# Designing a minibinder for a Bacillaceae PIN domain-containing protein

The starting design is a 64-residue minibinder with two helices, set against a largely helical face of a PIN domain-containing protein from Bacillaceae.

Target sequence: MKRSKLFIDTGAWLALMVESDQFHHKANSYLRSLDLSVKRYTSTFVIAETYTWLRYRVGFQSAHFFLDVIKRSKASGALDVIEGDIDILELAEQLLKDFSDKRLSYVDAVSMAIMKHKQINKVFGFDHHFYVMEFEVVPV

Starting binder: MEEIEELEKFLEILIKIYKKVEEEYEEAKKNGDDEKLAKLKGKLFRLGIMIYTVREVIEEAKKQ

The two are predicted to dock like this:
Amino acid sequence: MKRSKLFIDTGAWLALMVESDQFHHKANSYLRSLDLSVKRYTSTFVIAETYTWLRYRVGFQSAHFFLDVIKRSKASGALDVIEGDIDILELAEQLLKDFSDKRLSYVDAVSMAIMKHKQINKVFGFDHHFYVMEFEVVPV
Amino acid sequence: MEEIEELEKFLEILIKIYKKVEEEYEEAKKNGDDEKLAKLKGKLFRLGIMIYTVREVIEEAKKQ
């Protein structure tokens, strides 16, 4: 059996975690409809970006509740948290250079490098840059 | 106050369910049942998000 793969981007984490987020309902509906056996990925860079946003825009408790979700999800194998090794970072830098006109953030470039390296075509998020870079962005 | 107490009871229920699924996960891991493991991972992920959400609602209610 071939498990589909899903990269979870910062926008999806924030949409799930922040009730007032404009995409909160859409993100939760998608999560509820998602096949339970899907293989879930994120990156340490996405986690850092999400933590920082929660810490400074919501509060200390919210940011640390998010870290608890990450810690438990890693421990159970429910979430694969990818660190940026040298091969991934080199690919991310090449993406930034090759697509300088797209104004990719460093975190986006690392995410896209991970997705290419792990053959992940689908990203859970709301960032238009993934669509422009020809990834499948969910939910639609 | 009554709403916070109801939410805290709901949180306790969710945590108990989470722990039960963790036990099922560890048993499936020992048995090498990869298909069951994949589905239990999905359940743990969704329950973790739900627990986060309820904690946030409780903390927000306490500020008001």

Helix 2 of the binder supplies most of the interface. Its Phe45 and Tyr52 meet mostly hydrophobic patches, while Ala38 and Lys41 lie near target Arg3, and Arg55 pairs with target Asp68. From helix 1, Tyr18 and Tyr25 reach target Arg72 and Ser76.

All structures here are computed, so every effect on binding is a prediction rather than a measurement. Each variant is built from and compared with the incumbent, the best design so far.

## 1. p.Phe45Asp

This replacement is predicted to diminish binding greatly. Binder Phe45 rests against target Ile8, Trp13, Leu31 and Arg40, whereas the aspartate variant has no reliable placement. A short, charged side chain probably cannot cover this largely nonpolar patch and is costly to bury. The starting design remains the incumbent.

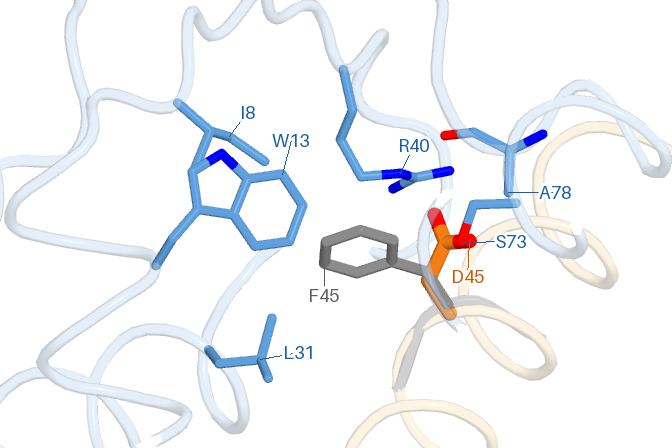
The p.Phe45Asp replacement is overlaid on the incumbent's pose, with the old side chain gray, the new one orange, and target residues including Ile8, Trp13 and Leu31 blue. The close-ups each come from a single predicted structure, whose polar contacts are dashed; the discussion ignores those that don't recur across predictions.

## 2. p.Lys43Ile/p.Tyr52Gln/p.Arg55Gln

Together, these are expected to reduce affinity and are not kept. The binder adopts a different pose, with position 43 moving from target Leu36 to target Glu90 and Glu93. Neither glutamine holds a lasting contact. That forfeits the packing of binder Tyr52 against target Met17, Phe65, Phe66 and Val69, and the salt bridge from binder Arg55 to target Asp68. No single replacement can be blamed.

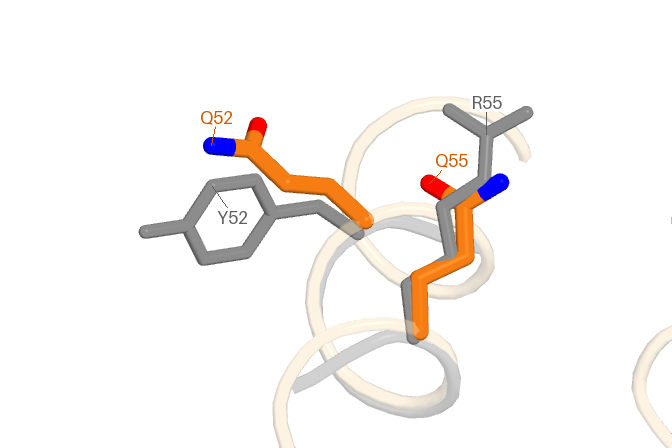
The p.Tyr52Gln/p.Arg55Gln replacements appear with the old binder overlaid on the new pose.

## 3. p.Lys43Phe

Phenylalanine here is predicted to diminish binding sharply. Binder Lys43 lies against target Leu36, and the variant cannot be docked with certainty. An aromatic ring might seem a natural partner for leucine, so the contacts do not explain the loss. Lysine stays.

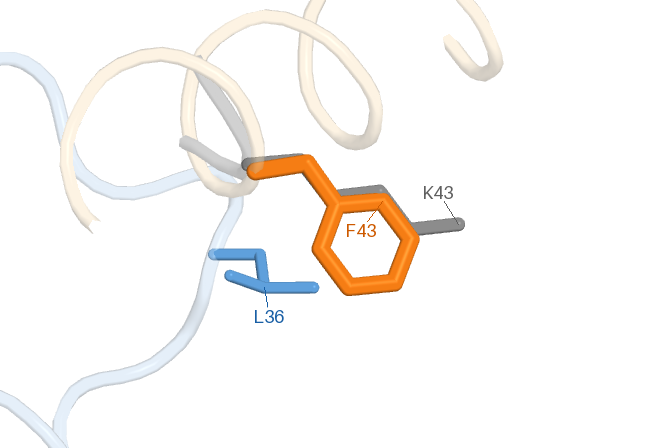
The p.Lys43Phe replacement is superimposed on the incumbent's pose beside target Leu36.

## 4. p.Phe45Tyr

Adding one hydroxyl is expected to reduce affinity severely. The original ring packs beside target Ile8, Trp13 and Leu31, but tyrosine yields no dependable pose. Taken with the aspartate result, this suggests a site that tolerates polar groups poorly and may have little spare room. Phenylalanine is retained.

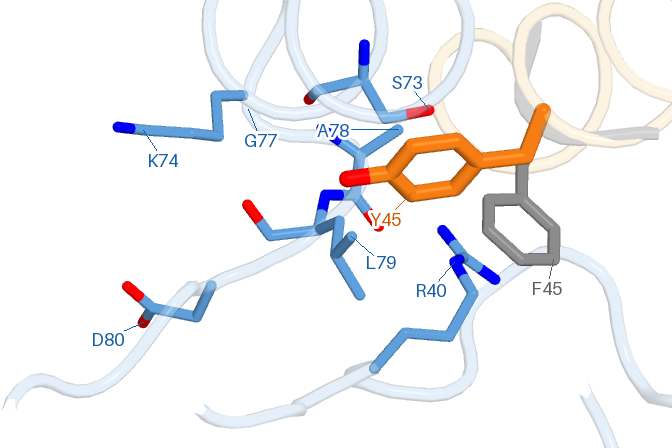
The p.Phe45Tyr replacement is overlaid on the incumbent's pose near target Arg40, Ser73, Ala78 and Leu79.

## 5. p.Ile49Leu/p.Tyr52Thr

This pair is predicted to diminish binding greatly and is dropped. Binder Ile49 touches target Leu31, and binder Tyr52 spans the patch around target Phe65 and Phe66; after replacement, the binder's position is uncertain. Threonine is probably too small to stand in for the ring, though leucine's different branching may also matter.

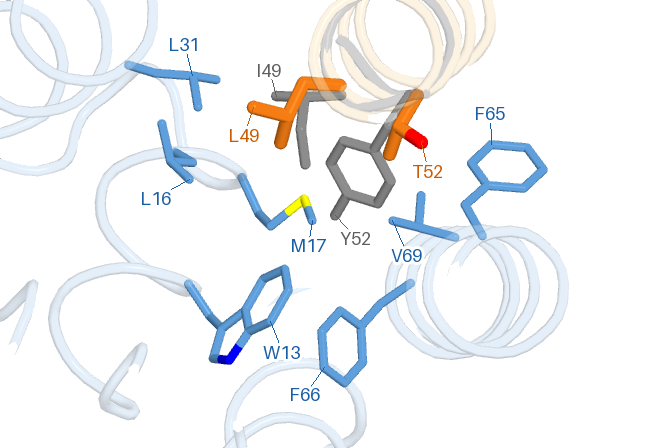
The p.Ile49Leu/p.Tyr52Thr replacements are placed on the incumbent's pose with target Met17, Leu31, Phe65 and Phe66.

## 6. p.Lys43Arg

Arginine is expected to reduce affinity steeply, so the incumbent stands. The positive charge is preserved, yet the packing against target Leu36 gives way to an unreliable pose. The broader guanidinium group could fit poorly, but the contacts offer no clear cause.

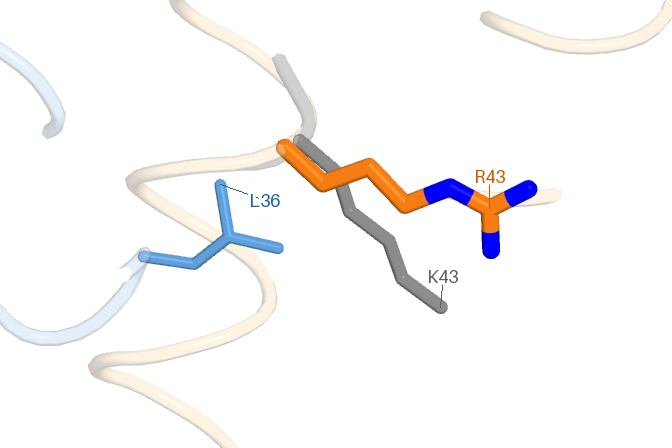
The p.Lys43Arg replacement is shown next to target Leu36.

## 7. p.Tyr25Glu/p.Ala38Ser

These replacements are predicted to diminish binding by a wide margin. Binder Tyr25 hydrogen-bonds to the backbone of target Ser76, and binder Ala38 sits against target Arg3 and Ser37. The variant finds no convincing arrangement. Charged glutamate cannot donate a hydrogen bond as tyrosine can, which may contribute, but serine's effect is not separated. Neither is kept.

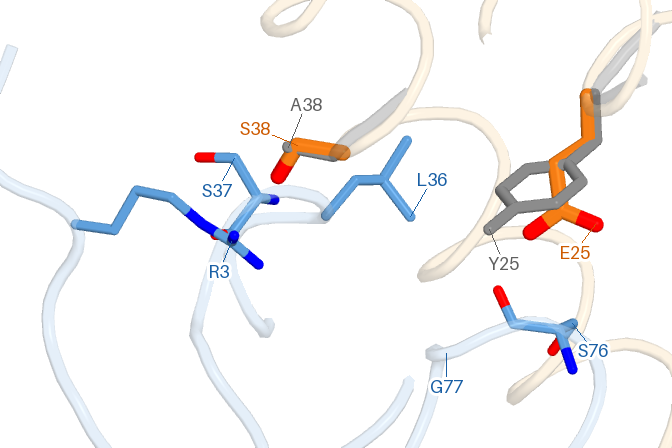
The p.Tyr25Glu/p.Ala38Ser replacements are overlaid on the incumbent's pose near target Arg3, Ser37 and Ser76.

## 8. p.Ala38Gly/p.Lys41His

A large reduction in affinity is expected, and the pair is discarded. In the incumbent, Ala38 meets target Arg3 and Ser37, while Lys41 lies along target Gly77 and Ala78. No trustworthy pose remains. Glycine removes a packing methyl and may loosen the helix, although histidine could also be responsible.

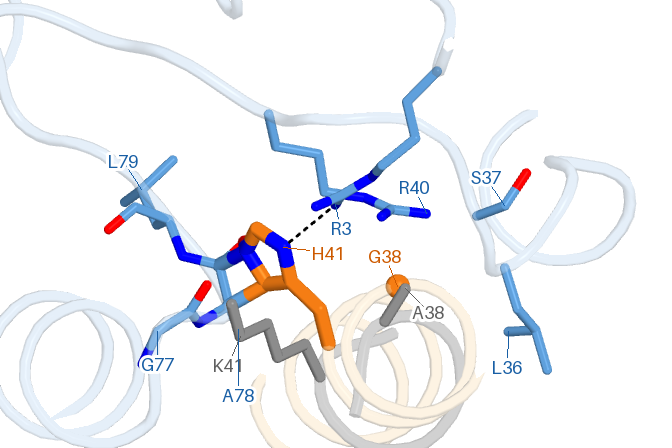
The p.Ala38Gly/p.Lys41His replacements appear with target Arg3, Ser37, Gly77 and Ala78.

## 9. p.Gly42Trp

Tryptophan is predicted to diminish binding drastically. Binder Gly42 only grazes target Leu36 and Arg40, and the variant has no well-defined placement. The helix probably passes too close to the target to admit an indole ring: sparse contact need not mean free space. Glycine stays.

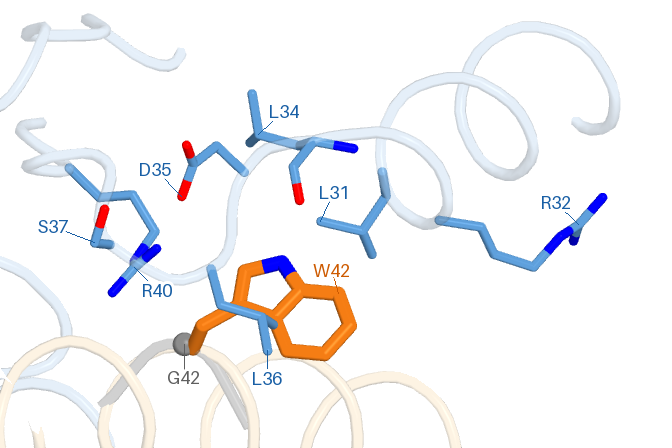
The p.Gly42Trp replacement is superimposed on the incumbent's pose among target Leu31, Leu36 and Arg40.

## 10. p.Leu44Phe

This variant is expected to reduce affinity and is set aside. Binder Leu44 makes only glancing contact with target Ser76, and with phenylalanine the pose becomes uncertain. So slight a contact does not account for the result.

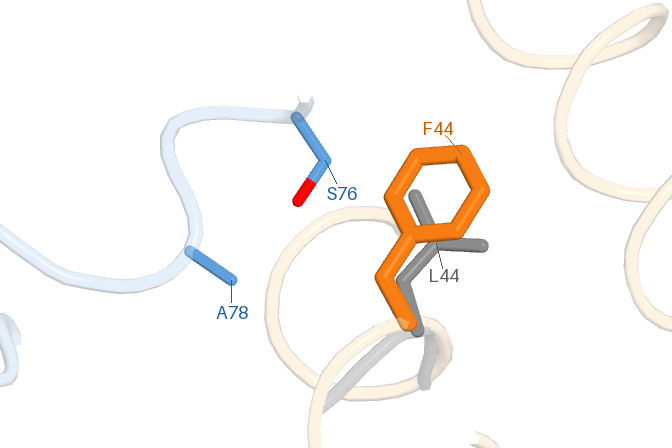
The p.Leu44Phe replacement is shown beside target Ser76 and Ala78.

## 11. p.Lys41Glu

Reversing this charge is predicted to boost binding greatly. Binder Lys41 holds a positive charge near target Arg3; glutamate forms a salt bridge with that arginine and still packs against target Gly77 and Ala78. Turning repulsion into attraction is the likely reason for the gain. Elsewhere, binder Glu35 picks up target Met1, and binder Lys39 leaves target Leu36. This variant becomes the incumbent.

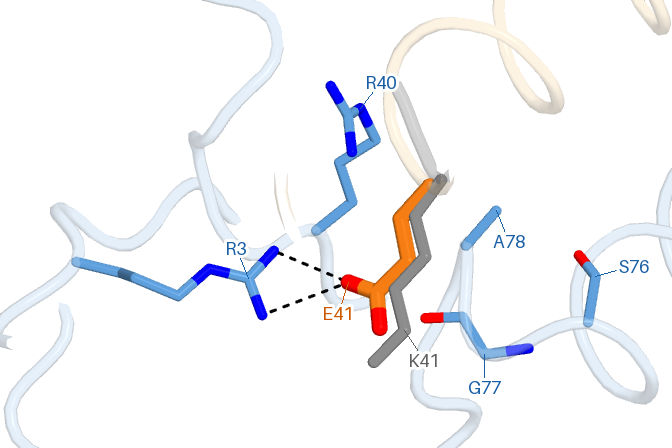
The p.Lys41Glu replacement appears with target Arg3, Gly77 and Ala78.

## 12. p.Gly48Ala/p.Thr53Gln

The combination is expected to enhance affinity, and both replacements carry forward. Binder Thr53 has no stable partner, but the longer glutamine hydrogen-bonds to target Asn28 and the backbone of target Leu16. Binder Ala48 brushes target Val69, as glycine does, and also target Ser73. Binder Ile49 gains packing against target Leu16. The new hydrogen bonds and alanine's preference for helices may both help.

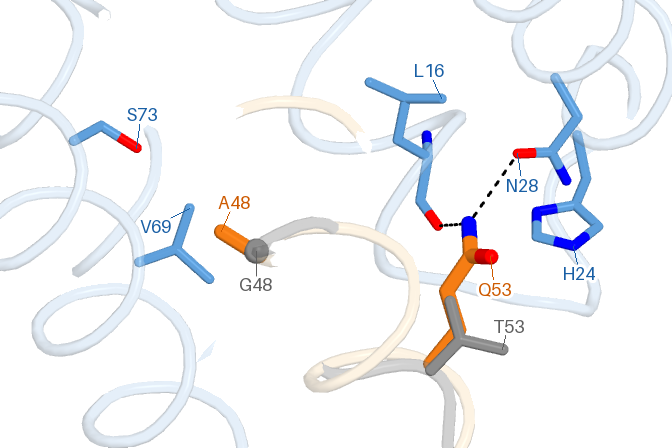
The p.Gly48Ala/p.Thr53Gln replacements are shown with target Leu16, Asn28, Val69 and Ser73.

## 13. p.Glu41Phe

An aromatic ring here is predicted to diminish binding severely. It removes the carboxylate that pairs with target Arg3, and the binder loses its defined pose. This suggests that the site rewards a negative charge beyond the mere absence of a positive one, though bulk may also count. Glutamate remains.

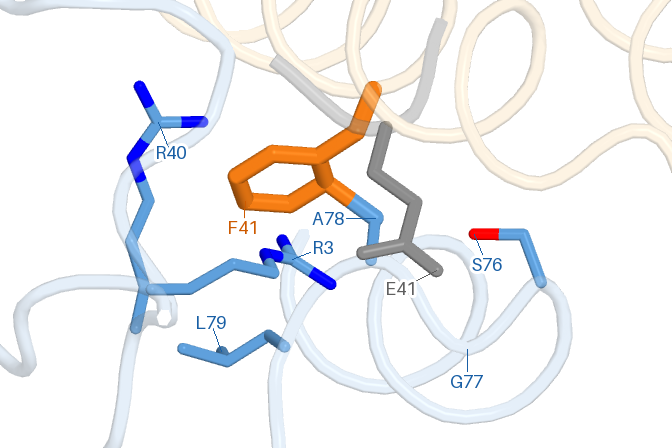
The p.Glu41Phe replacement is drawn near target Arg3, Arg40 and Ala78.

## 14. p.Glu41Asp/p.Leu44Val

Shortening both side chains is expected to reduce affinity, leaving the incumbent in place. Binder Asp41 keeps the salt bridge to target Arg3 and contact with target Ala78, but loses target Gly77. Binder Val44 now packs against target Ser76 and Ala78, while binder Ile49 loses target Leu16. Glutamate's extra reach may matter, but the valine prevents a clean comparison.

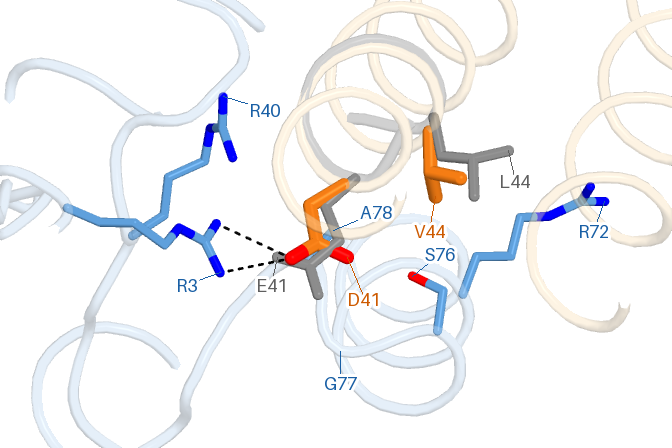
The p.Glu41Asp/p.Leu44Val replacements appear with target Arg3, Ser76, Gly77 and Ala78.

## 15. p.Glu35Asn/p.Ala48Val/p.Glu59Lys

Predicted binding is essentially unchanged, and the set is not adopted. Binder Val48 packs against target Val69 and Arg72, making fuller contact than alanine. However, binder Asn35 loses target Met1, binder Lys59 keeps target Gln61 but not Phe65, and binder Tyr18 parts from target Arg72. The gains and losses may cancel.

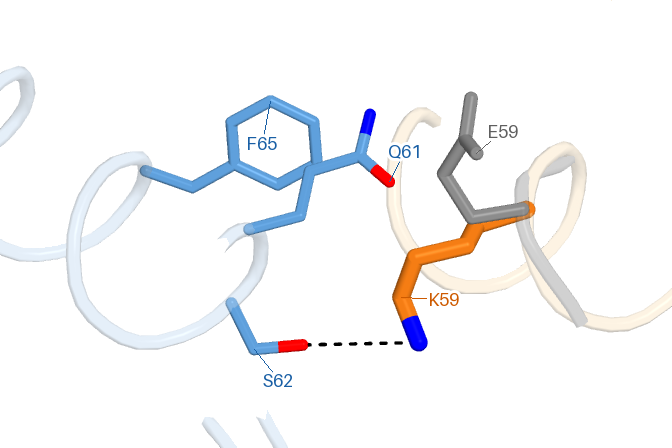
The p.Glu59Lys replacement is shown with target Gln61, Ser62 and Phe65.

## 16. p.Tyr18Ile/p.Glu56Met/p.Val57Arg

This set is predicted to boost binding and gives a new incumbent. Binder Arg57 forms a salt bridge with target Glu19, where valine has no persistent contact. Binder Met56 gives up glutamate's hydrogen bond to target Ser62 but packs against both that serine and target Phe65. Binder Ile18 retains contact with target Arg72, which gains a salt bridge to binder Glu22, and binder Tyr52 now hydrogen-bonds to target Ser62. Added charge pairing and nonpolar packing plausibly contribute, but no replacement is tested alone.

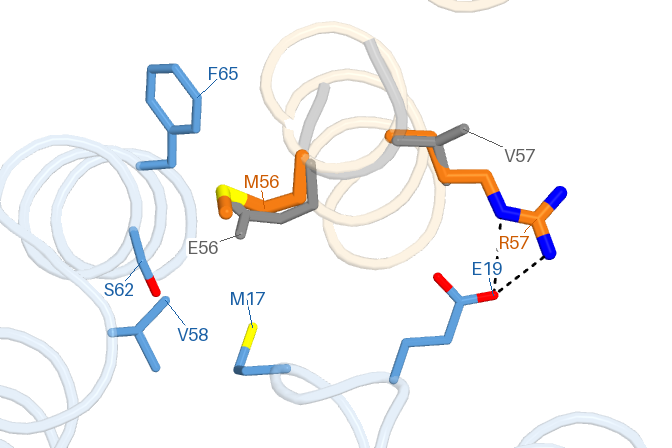
The p.Glu56Met/p.Val57Arg replacements appear with target Glu19, Ser62 and Phe65.

## 17. p.Asp34Glu/p.Arg55Lys

Affinity is expected to stay about level, so the incumbent is retained. Binder position 34 only skims target Met1 with either acid. Binder Lys55 still lies against target Phe65 but lacks arginine's salt bridge to target Asp68, suggesting that this bridge contributes little here.

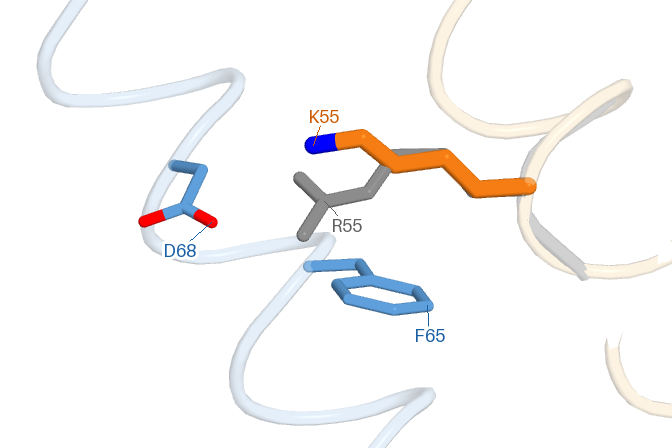
The p.Arg55Lys replacement is shown beside target Phe65 and Asp68.

## The final design

The best design overall is variant 16, which is predicted to bind far better than the start. It carries p.Tyr18Ile/p.Lys41Glu/p.Gly48Ala/p.Thr53Gln/p.Glu56Met/p.Val57Arg.

Final binder: MEEIEELEKFLEILIKIIKKVEEEYEEAKKNGDDEKLAKLEGKLFRLAIMIYQVRMRIEEAKKQ

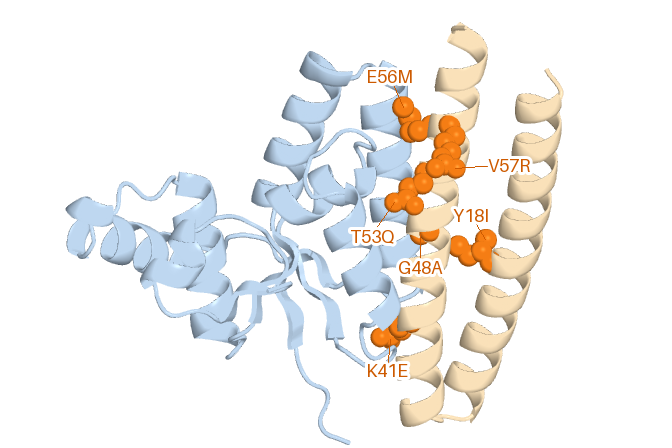
The whole final complex shows the target in pale blue and the binder in pale orange, with side chains that differ from the start as orange spheres.

## What this target wants from a binder

The predictions favor a helix with a hydrophobic center: binder Phe45 against target Ile8, Trp13 and Leu31, binder Ile49 against target Leu16 and Leu31, and binder Tyr52 on the patch around target Phe65. The clearest single gain comes from glutamate at binder position 41, opposite target Arg3.

With support only from combined replacements, they also favor a hydrogen-bonding glutamine at binder position 53, methionine at 56 and arginine at 57 facing target Glu19, alongside isoleucine at 18 and alanine at 48.

They disfavor polar groups at binder position 45, lysine or phenylalanine at 41, and a bulky side chain at 42. Shrinking binder Tyr52 is probably harmful too. Binder Lys43 and Leu44 are best retained, although their contacts do not reveal why.